# Side-chain changes in a minibinder against a helix-turn-helix protein

The site on this DNA-binding helix-turn-helix protein poses a mixed chemical problem. Phenylalanine, leucine and methionine side chains lie among positively charged lysines and arginine, beside loop glycines that leave the backbone accessible. A binder must cover the greasy surface while accommodating its polar neighbours.

The target sequence, possibly a single domain of the protein: MKKEEKDYKTRRGWTLEEIATLSELKANGVRIVEIAERLNRNNSSIFKKIGNMGADLYDSDTWKNYASQGSPWKKTELRLVKEIMKNGGFKEAALRVPHSPGSIQTKLFRMGKDFFDESTWDKYAID

The starting 64-residue minibinder: MKEKLKKIVKGMDKEQVEEQFDIVQRAHARVDKSGGSDLSDFIKKLLAFYLVFLIRRYYKLIEQ

The two are predicted to dock like this:
Amino acid sequence: MKKEEKDYKTRRGWTLEEIATLSELKANGVRIVEIAERLNRNNSSIFKKIGNMGADLYDSDTWKNYASQGSPWKKTELRLVKEIMKNGGFKEAALRVPHSPGSIQTKLFRMGKDFFDESTWDKYAID
Amino acid sequence: MKEKLKKIVKGMDKEQVEEQFDIVQRAHARVDKSGGSDLSDFIKKLLAFYLVFLIRRYYKLIEQ
């Protein structure tokens, strides 16, 4: 398997649905290896998420703080989305950046034609 | 619906696609403000699907 695909499995953002699934499976005693297979993520990604959330994993009111929603966009992330959208869609892009498909959609709608003009990107993302 | 969208965008030039980006941006903002409903969710999905075709058409036009 190519290194690039492995890196995306460990670096993609978490959705609220994925966090809910992680919480349910962990509470039911499902092994990390099986959780990783169900979510299509590396074992280390599961372990790190559980550690980062701590007790908040079992408090659904906090889960929005651990999803990729509202995170600042980086210009490198926009470049990845720009490349992926040439032949793919929002689901494919969401596998490669720490933003949900809905977040990517909203971002691109907000950018409009500026999406194609990197000289405008200071308005939309950080370095 | 995919084939209809392909046909619609295939005839556009670069300026027309840019105009459609502005139209879709405003339509999405309007629907997003109206809150959640089955109709608004359907419209957002249609707009997102259309946006994919506009983006791909734009890339073809700038590669010429």
């Amino acid at each position: 398997m190519k290194k690039e695909e492995k890196d995306y499995k460990t670096r993609r953002g978490w959705t609220l649905e994925e966090i809910a699934t992680l919480s349910e499976l962990k509470a039911n005693g499902v092994r990390i290896v099986e959780i990783a297979e169900r979510l299509n993520r590396n074992n280390s990604s599961i372990f790190k998420k559980i550690g980062n959330m701590g007790a908040d994993l079992y408090d659904s009111d906090t889960w929005k703080n651990y999803a990729s929603q509202g995170s600042p966009w980086k210009k490198t992330e926009l470049r990845l989305v720009k490349e992926i959208m040439k032949n793919g869609g929002f689901k494919e892009a969401a596998l490669r950046v720490p933003h949900s498909p809905g977040s990517i959609q909203t971002k691109l709608f907000r950018m409009g034609k500026d999406f194609f003009d990197e000289s405008t990107w200071d308005k939309y993302a950080i370095d | 619906m995919k084939e209809k969208l392909k046909k619609i965008v295939k005839g556009m030039d670069k300026e027309q696609v840019e105009e459609q980006f502005d139209i879709v941006q405003r339509a999405h903002a309007r629907v997003d403000k109206s809150g959640g409903s089955d109709l608004s969710d359907f419209i957002k999905k249609l707009l997102a699907f259309y946006l994919v075709f506009l983006i791909r058409r734009y890339y073809k036009l700038i590669e010429q």

All structures and outcomes here are computed, not measured at the bench.

The binder meets the site with helices 2 and 3. Residues numbered up to 64 below are the binder's, and higher numbers are the target's. Each variant is made from, and compared with, the best design so far, called the baseline.

## 1. Tyrosine in place of Leu51

Tyrosine in place of Leu51, on helix 3, is predicted to impair binding. The ring keeps leucine's contacts with target Leu108 and Phe109 and reaches Phe90. Binder Ala48 replaces Val52 against Phe90, and the Lys44 backbone gains a hydrogen bond to target Gln105. These contacts do not explain the decline, and the starting design remains the baseline.

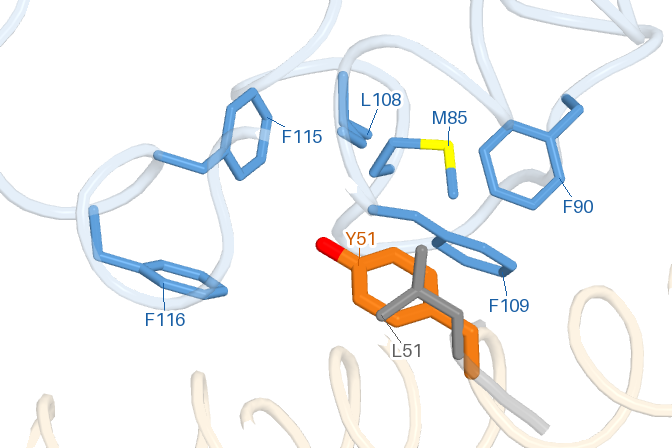
Tyrosine (orange) in place of Leu51 (gray), with the old binder overlaid on the new pose and target residues, including Phe90, Leu108 and Phe109, in blue. The close-ups each come from a single predicted structure, whose polar contacts are dashed; the text follows the consensus of the predictions, so the two can differ.

## 2. Tyrosine in place of His28, arginine in place of Ala48

Versus the baseline, this variant is expected to be a far weaker binder. His28 on helix 2 and Ala48 on helix 3 both touch target Phe109, along with Thr106 and Gln105 respectively. The variant has no reliable bound arrangement. A long, charged arginine may fit poorly where alanine sits, but the two changes cannot be separated.

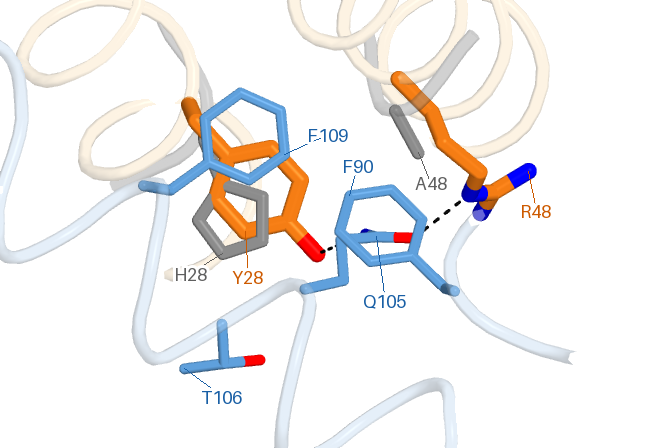
Tyrosine in place of His28 and arginine in place of Ala48, with target Phe90, Gln105, Thr106 and Phe109.

## 3. Histidine in place of Phe21, lysine in place of Arg56

Introduce these changes and predicted binding declines steeply. In the baseline, Phe21 on helix 2 rests against target Gly112, Lys113 and Phe116, while Arg56 on helix 3 hydrogen-bonds to the backbone of Asn87 and Gly88. The variant cannot be placed with confidence. Histidine is more polar than phenylalanine, and lysine lacks arginine's broad array of donors; either could matter.

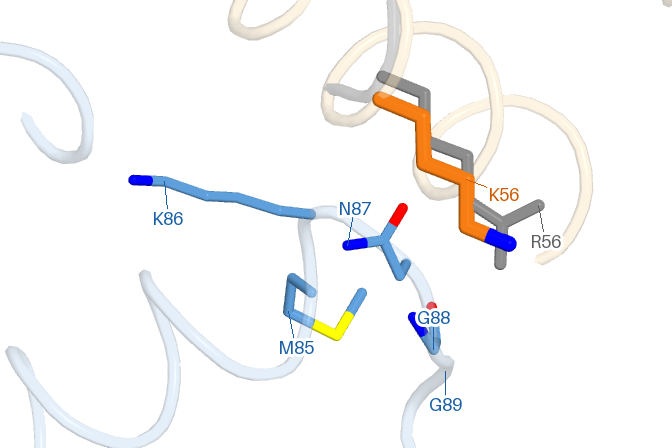
Lysine in place of Arg56, with the target stretch from Met85 to Gly89.

## 4. Tyrosine in place of Gln25, phenylalanine in place of Leu51

Modelled binding for this variant is weaker than the baseline's. On helix 2, Tyr25 lies against target Phe109 and Arg110 but gives up glutamine's hydrogen bonds to their backbone. Phe51 adds contact with target Phe90, while binder Leu47 loses Phe109. The new ring contacts may not repay those losses.

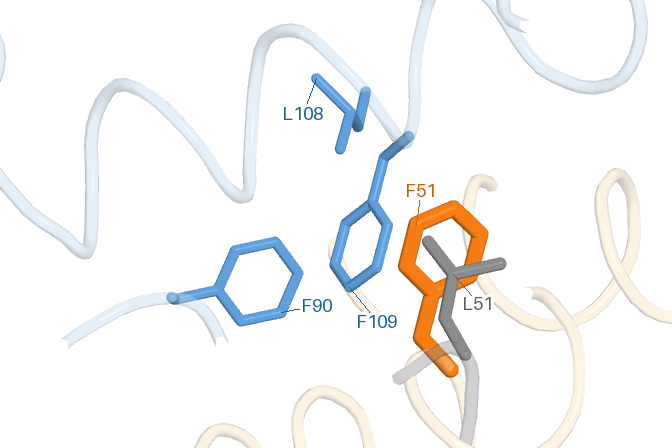
Phenylalanine in place of Leu51, with target Phe90, Leu108 and Phe109.

## 5. Valine in place of Leu51, leucine in place of Arg56

Modelled with the target, this variant appears to be a much weaker binder, and its position is uncertain. Valine has less reach toward target Leu108 and Phe109, and a leucine side chain cannot donate arginine's hydrogen bonds to Asn87 and Gly88. Either loss could loosen helix 3.

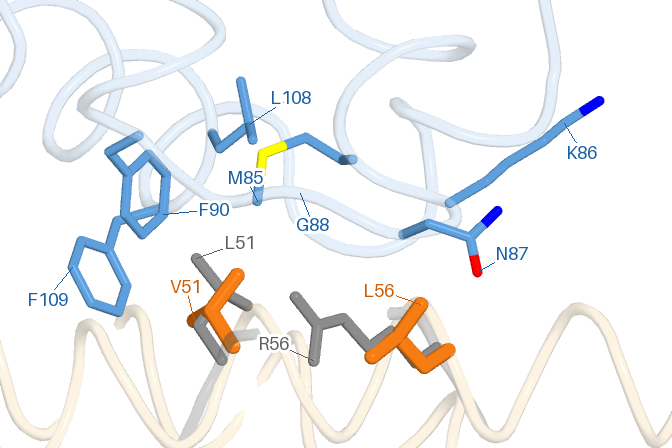
Valine in place of Leu51 and leucine in place of Arg56, overlaid on the earlier pose with target Asn87, Gly88, Leu108 and Phe109.

## 6. Lysine in place of Tyr59

The prediction for lysine in place of Tyr59 is impaired binding. Near the end of helix 3, tyrosine touches target Lys82, Lys86 and Phe116 and hydrogen-bonds to the Lys82 backbone. Lysine retains only Lys86, although binder Val52 and Arg56 pick up contacts with Met85. Losing the ring and adding positive charge near two target lysines are plausible costs.

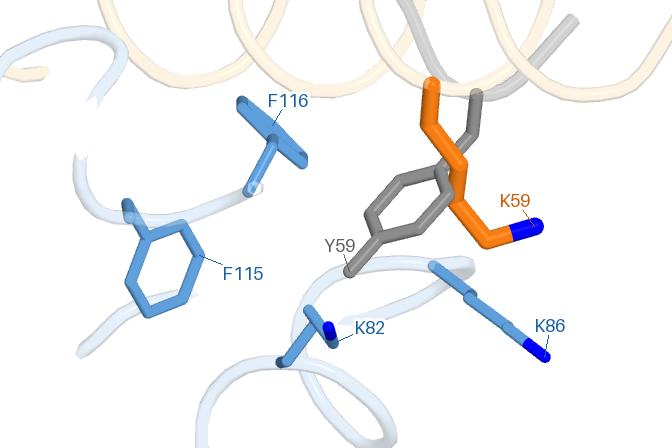
Lysine in place of Tyr59, with target Lys82, Lys86, Phe115 and Phe116.

## 7. Serine in place of Leu47

Against the baseline, serine in place of Leu47 is expected to give a far weaker binder. Leucine, on helix 3, helps cover target Phe109, and with serine no dependable complex emerges. A small polar side chain probably leaves that ring less well buried.

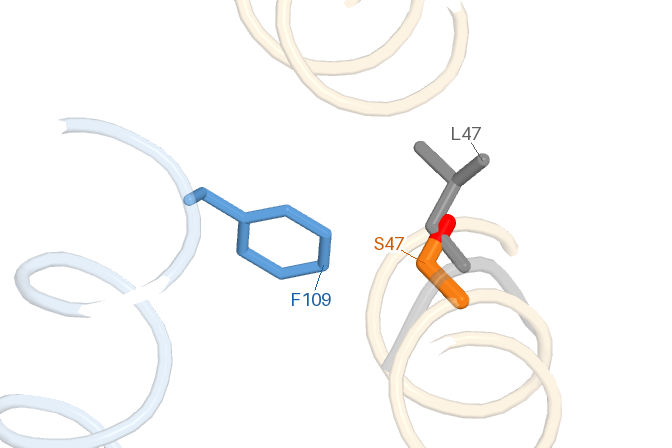
Serine in place of Leu47, overlaid on the earlier pose with target Phe109.

## 8. Leucine in place of Ala48, phenylalanine in place of Tyr59

Make these changes and predicted binding stays about the same. Leu48 adds target Phe90 to alanine's contacts. Phe59 preserves tyrosine's packing but, lacking the hydroxyl, loses the hydrogen bond to Lys82, and binder Arg56 lets go of Asn87. Gains and losses may cancel. Neither change is carried forward.

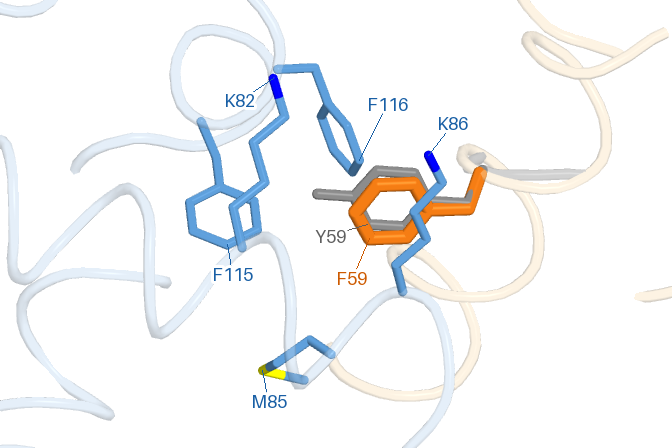
Phenylalanine in place of Tyr59, with the old binder overlaid on the new pose beside target Lys82, Lys86 and Phe116.

## 9. Tyrosine in place of Gln25, phenylalanine in place of His28

This variant's computed binding is stronger than the baseline's. Tyr25 again trades hydrogen bonds for packing against target Phe109 and Arg110, while Phe28 keeps histidine's partners, Thr106 and Phe109. A less polar face on helix 2 may suit Phe109 better, and unlike in variant 4, binder Leu47 keeps its contact. Neither change earns the credit alone, and both enter the baseline.

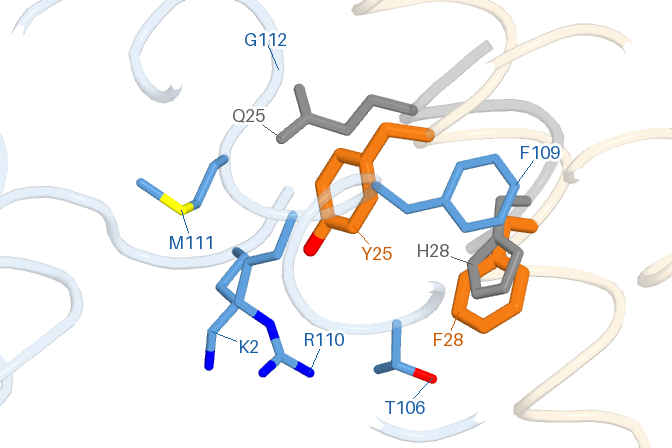
Tyrosine in place of Gln25 and phenylalanine in place of His28, with target Thr106, Phe109, Arg110 and Gly112.

## 10. Glutamine in place of Glu18

With glutamine in place of Glu18, the modelled variant looks like a much weaker binder. In the baseline, this helix 2 glutamate lies against target Lys113 and forms a salt bridge with it; the variant finds no convincing fit. Glutamine is similar in size but neutral, which suggests that the charge matters in this baseline.

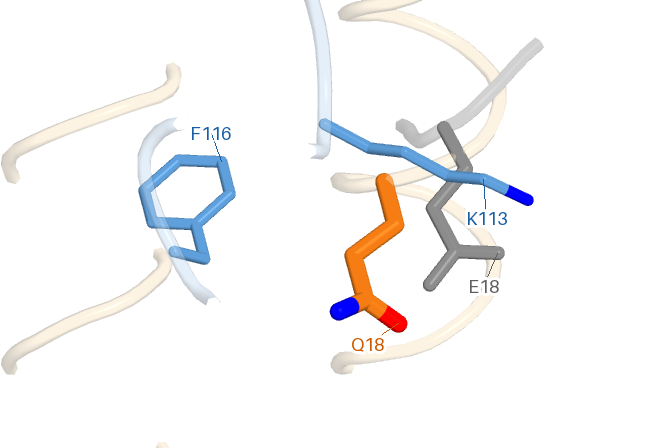
Glutamine in place of Glu18, with target Lys113 and Phe116.

## 11. Lysine in place of Tyr58

Lysine in place of Tyr58, on helix 3, is predicted to improve binding. Both side chains touch target Phe116, but the binder shifts. Its Asp22 gains a salt bridge to Lys113, and Tyr25 settles against Gly112 and hydrogen-bonds to its backbone. Glu18 and Phe21 stop packing against Lys113, and Phe21 also leaves Gly112. The benefit may come from this reseating. Lys58 joins the baseline.

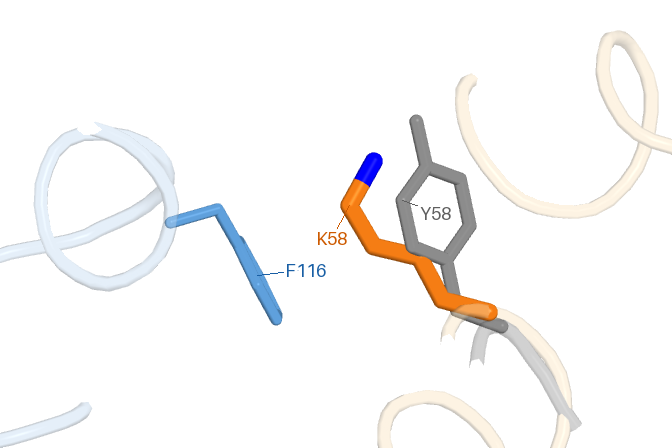
Lysine in place of Tyr58, with the old binder overlaid on the new pose beside target Phe116.

## 12. Aspartate in place of Lys58

Compared with the baseline, aspartate in place of Lys58 is expected to bind far more weakly, and the binder has no trustworthy placement. Tyrosine and lysine can both offer target Phe116 a hydrocarbon surface. Aspartate is probably too short for that, and it also reverses the charge.

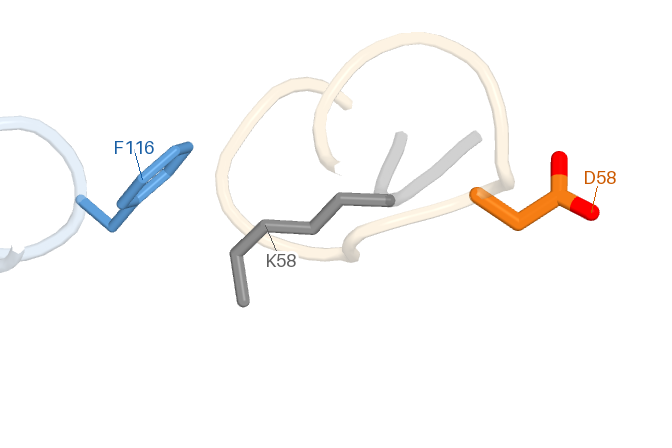
Aspartate in place of Lys58, with target Phe116.

## 13. Glutamate in place of Lys10, tyrosine in place of Leu51

Introduce this pair and predicted binding improves. Position 10, on helix 1, has no consistent target contact with either side chain. Leu51 now touches only target Phe109, whereas tyrosine also reaches Met85, Phe90 and Leu108. Binder Phe28 regains Thr106, Leu47 regains Phe109, and the Lys44 backbone bonds to Gln105. The Glu18 salt bridge is lost, as are the contacts of Tyr25 with Lys113 and Val52 with Met85.

The same tyrosine fares worse in variant 1, so the reseated binder may accommodate it better, or Glu10 may help indirectly. Both changes are kept.

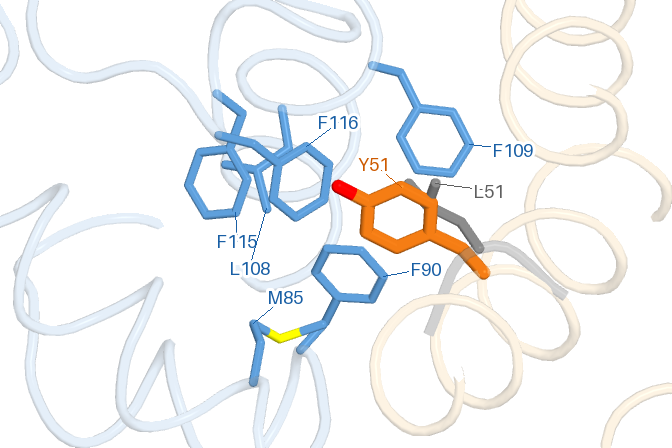
Tyrosine in place of Leu51, with target Met85, Phe90, Leu108 and Phe109.

## 14. Glutamate in place of Arg56, phenylalanine in place of Tyr59

Computed binding for this variant is far weaker than the baseline's, with no well-defined complex. In the baseline, Arg56 bonds to the backbone of target Asn87 and Gly88, and Tyr59 rests on Lys86 and Phe116. Glutamate cannot donate those bonds, a plausible cause, although the missing hydroxyl may contribute.

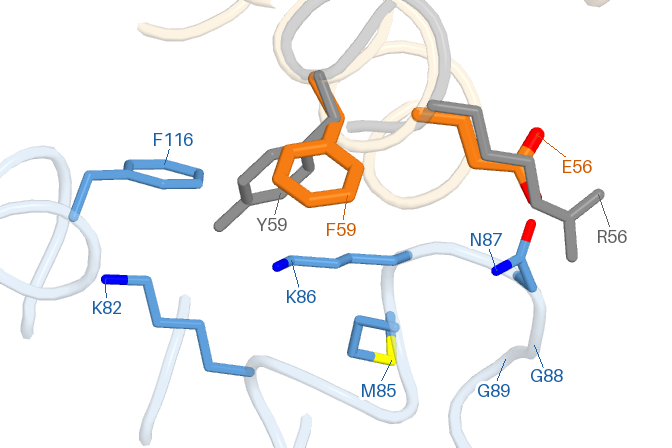
Glutamate in place of Arg56 and phenylalanine in place of Tyr59, overlaid on the earlier pose with target Lys86, Asn87, Gly88 and Phe116.

## 15. Leucine in place of Val24, asparagine in place of Asp32

In the modelled complex, these helix 2 changes make a much weaker binder. Leu24 does not maintain valine's contact with target Phe109, and Asn32 only grazes Arg110, where aspartate forms a salt bridge. The binder shifts, losing Tyr25's bond to Gly112 and Leu47's contact with Phe109. Extra bulk, lost charge or both may be responsible.

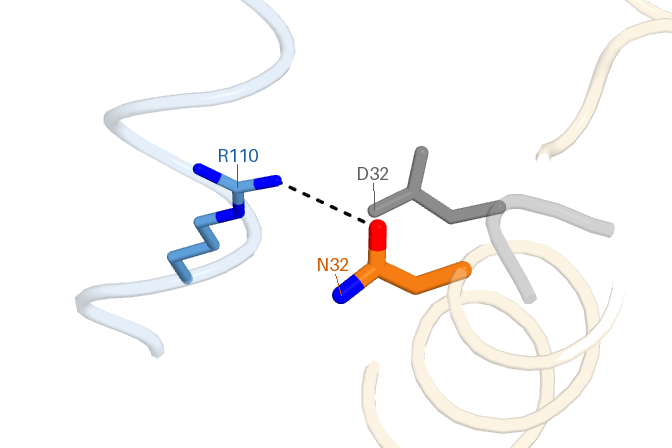
Asparagine in place of Asp32, with target Arg110.

## 16. Threonine in place of Phe49, phenylalanine in place of Tyr59

The prediction for these helix 3 changes is greatly impaired binding. Position 49 makes no lasting target contact before or after. Phe59 keeps target Lys86 and Phe116 and adds Lys82, and binder Ile55 gains Phe115. The contacts do not explain the drop; Phe49 may support the binder's own fold. The baseline stands.

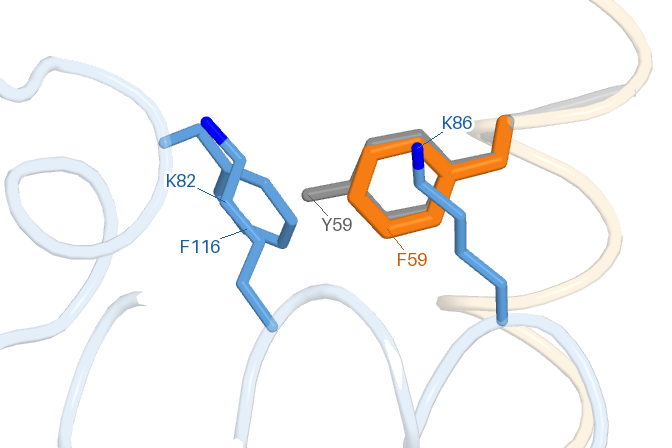
Phenylalanine in place of Tyr59, with the old binder overlaid on the new pose beside target Lys82, Lys86 and Phe116.

## The final design and what the target wants

The best design is variant 13, which carries Glu10, Tyr25, Phe28, Tyr51 and Lys58. It is predicted to bind far better than the start, with a confidently modelled interface.

Its sequence: MKEKLKKIVEGMDKEQVEEQFDIVYRAFARVDKSGGSDLSDFIKKLLAFYYVFLIRRKYKLIEQ

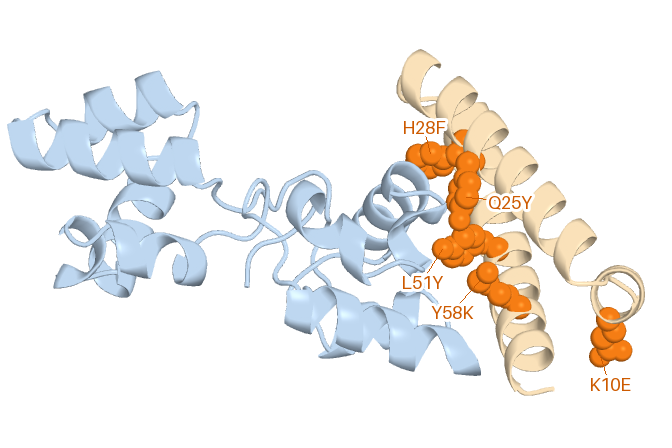
The final complex, with the target pale blue, the binder pale orange and side chains that differ from the start as orange spheres.

The predictions favor surrounding target Phe109 with aliphatic Val24 and Leu47 and aromatic rings at binder positions 25 and 28. Tyr51 extends that cover to Met85, Phe90 and Leu108, but is favored only alongside other changes. Target Phe116 is met by hydrocarbon surface from Phe21, Ile55, Lys58 and Tyr59. Around these patches, the favored design pairs Asp32 with target Arg110 and offers Arg56 to the backbone of Asn87 and Gly88.

The predictions disfavor serine at 47, aspartate at 58, lysine at 59, and neutralizing Glu18 while it pairs with target Lys113. Arginine at 48 and the replacements tried for Phe21, Val24, Asp32, Phe49 and Arg56 also warrant caution, though each appears only with a second change.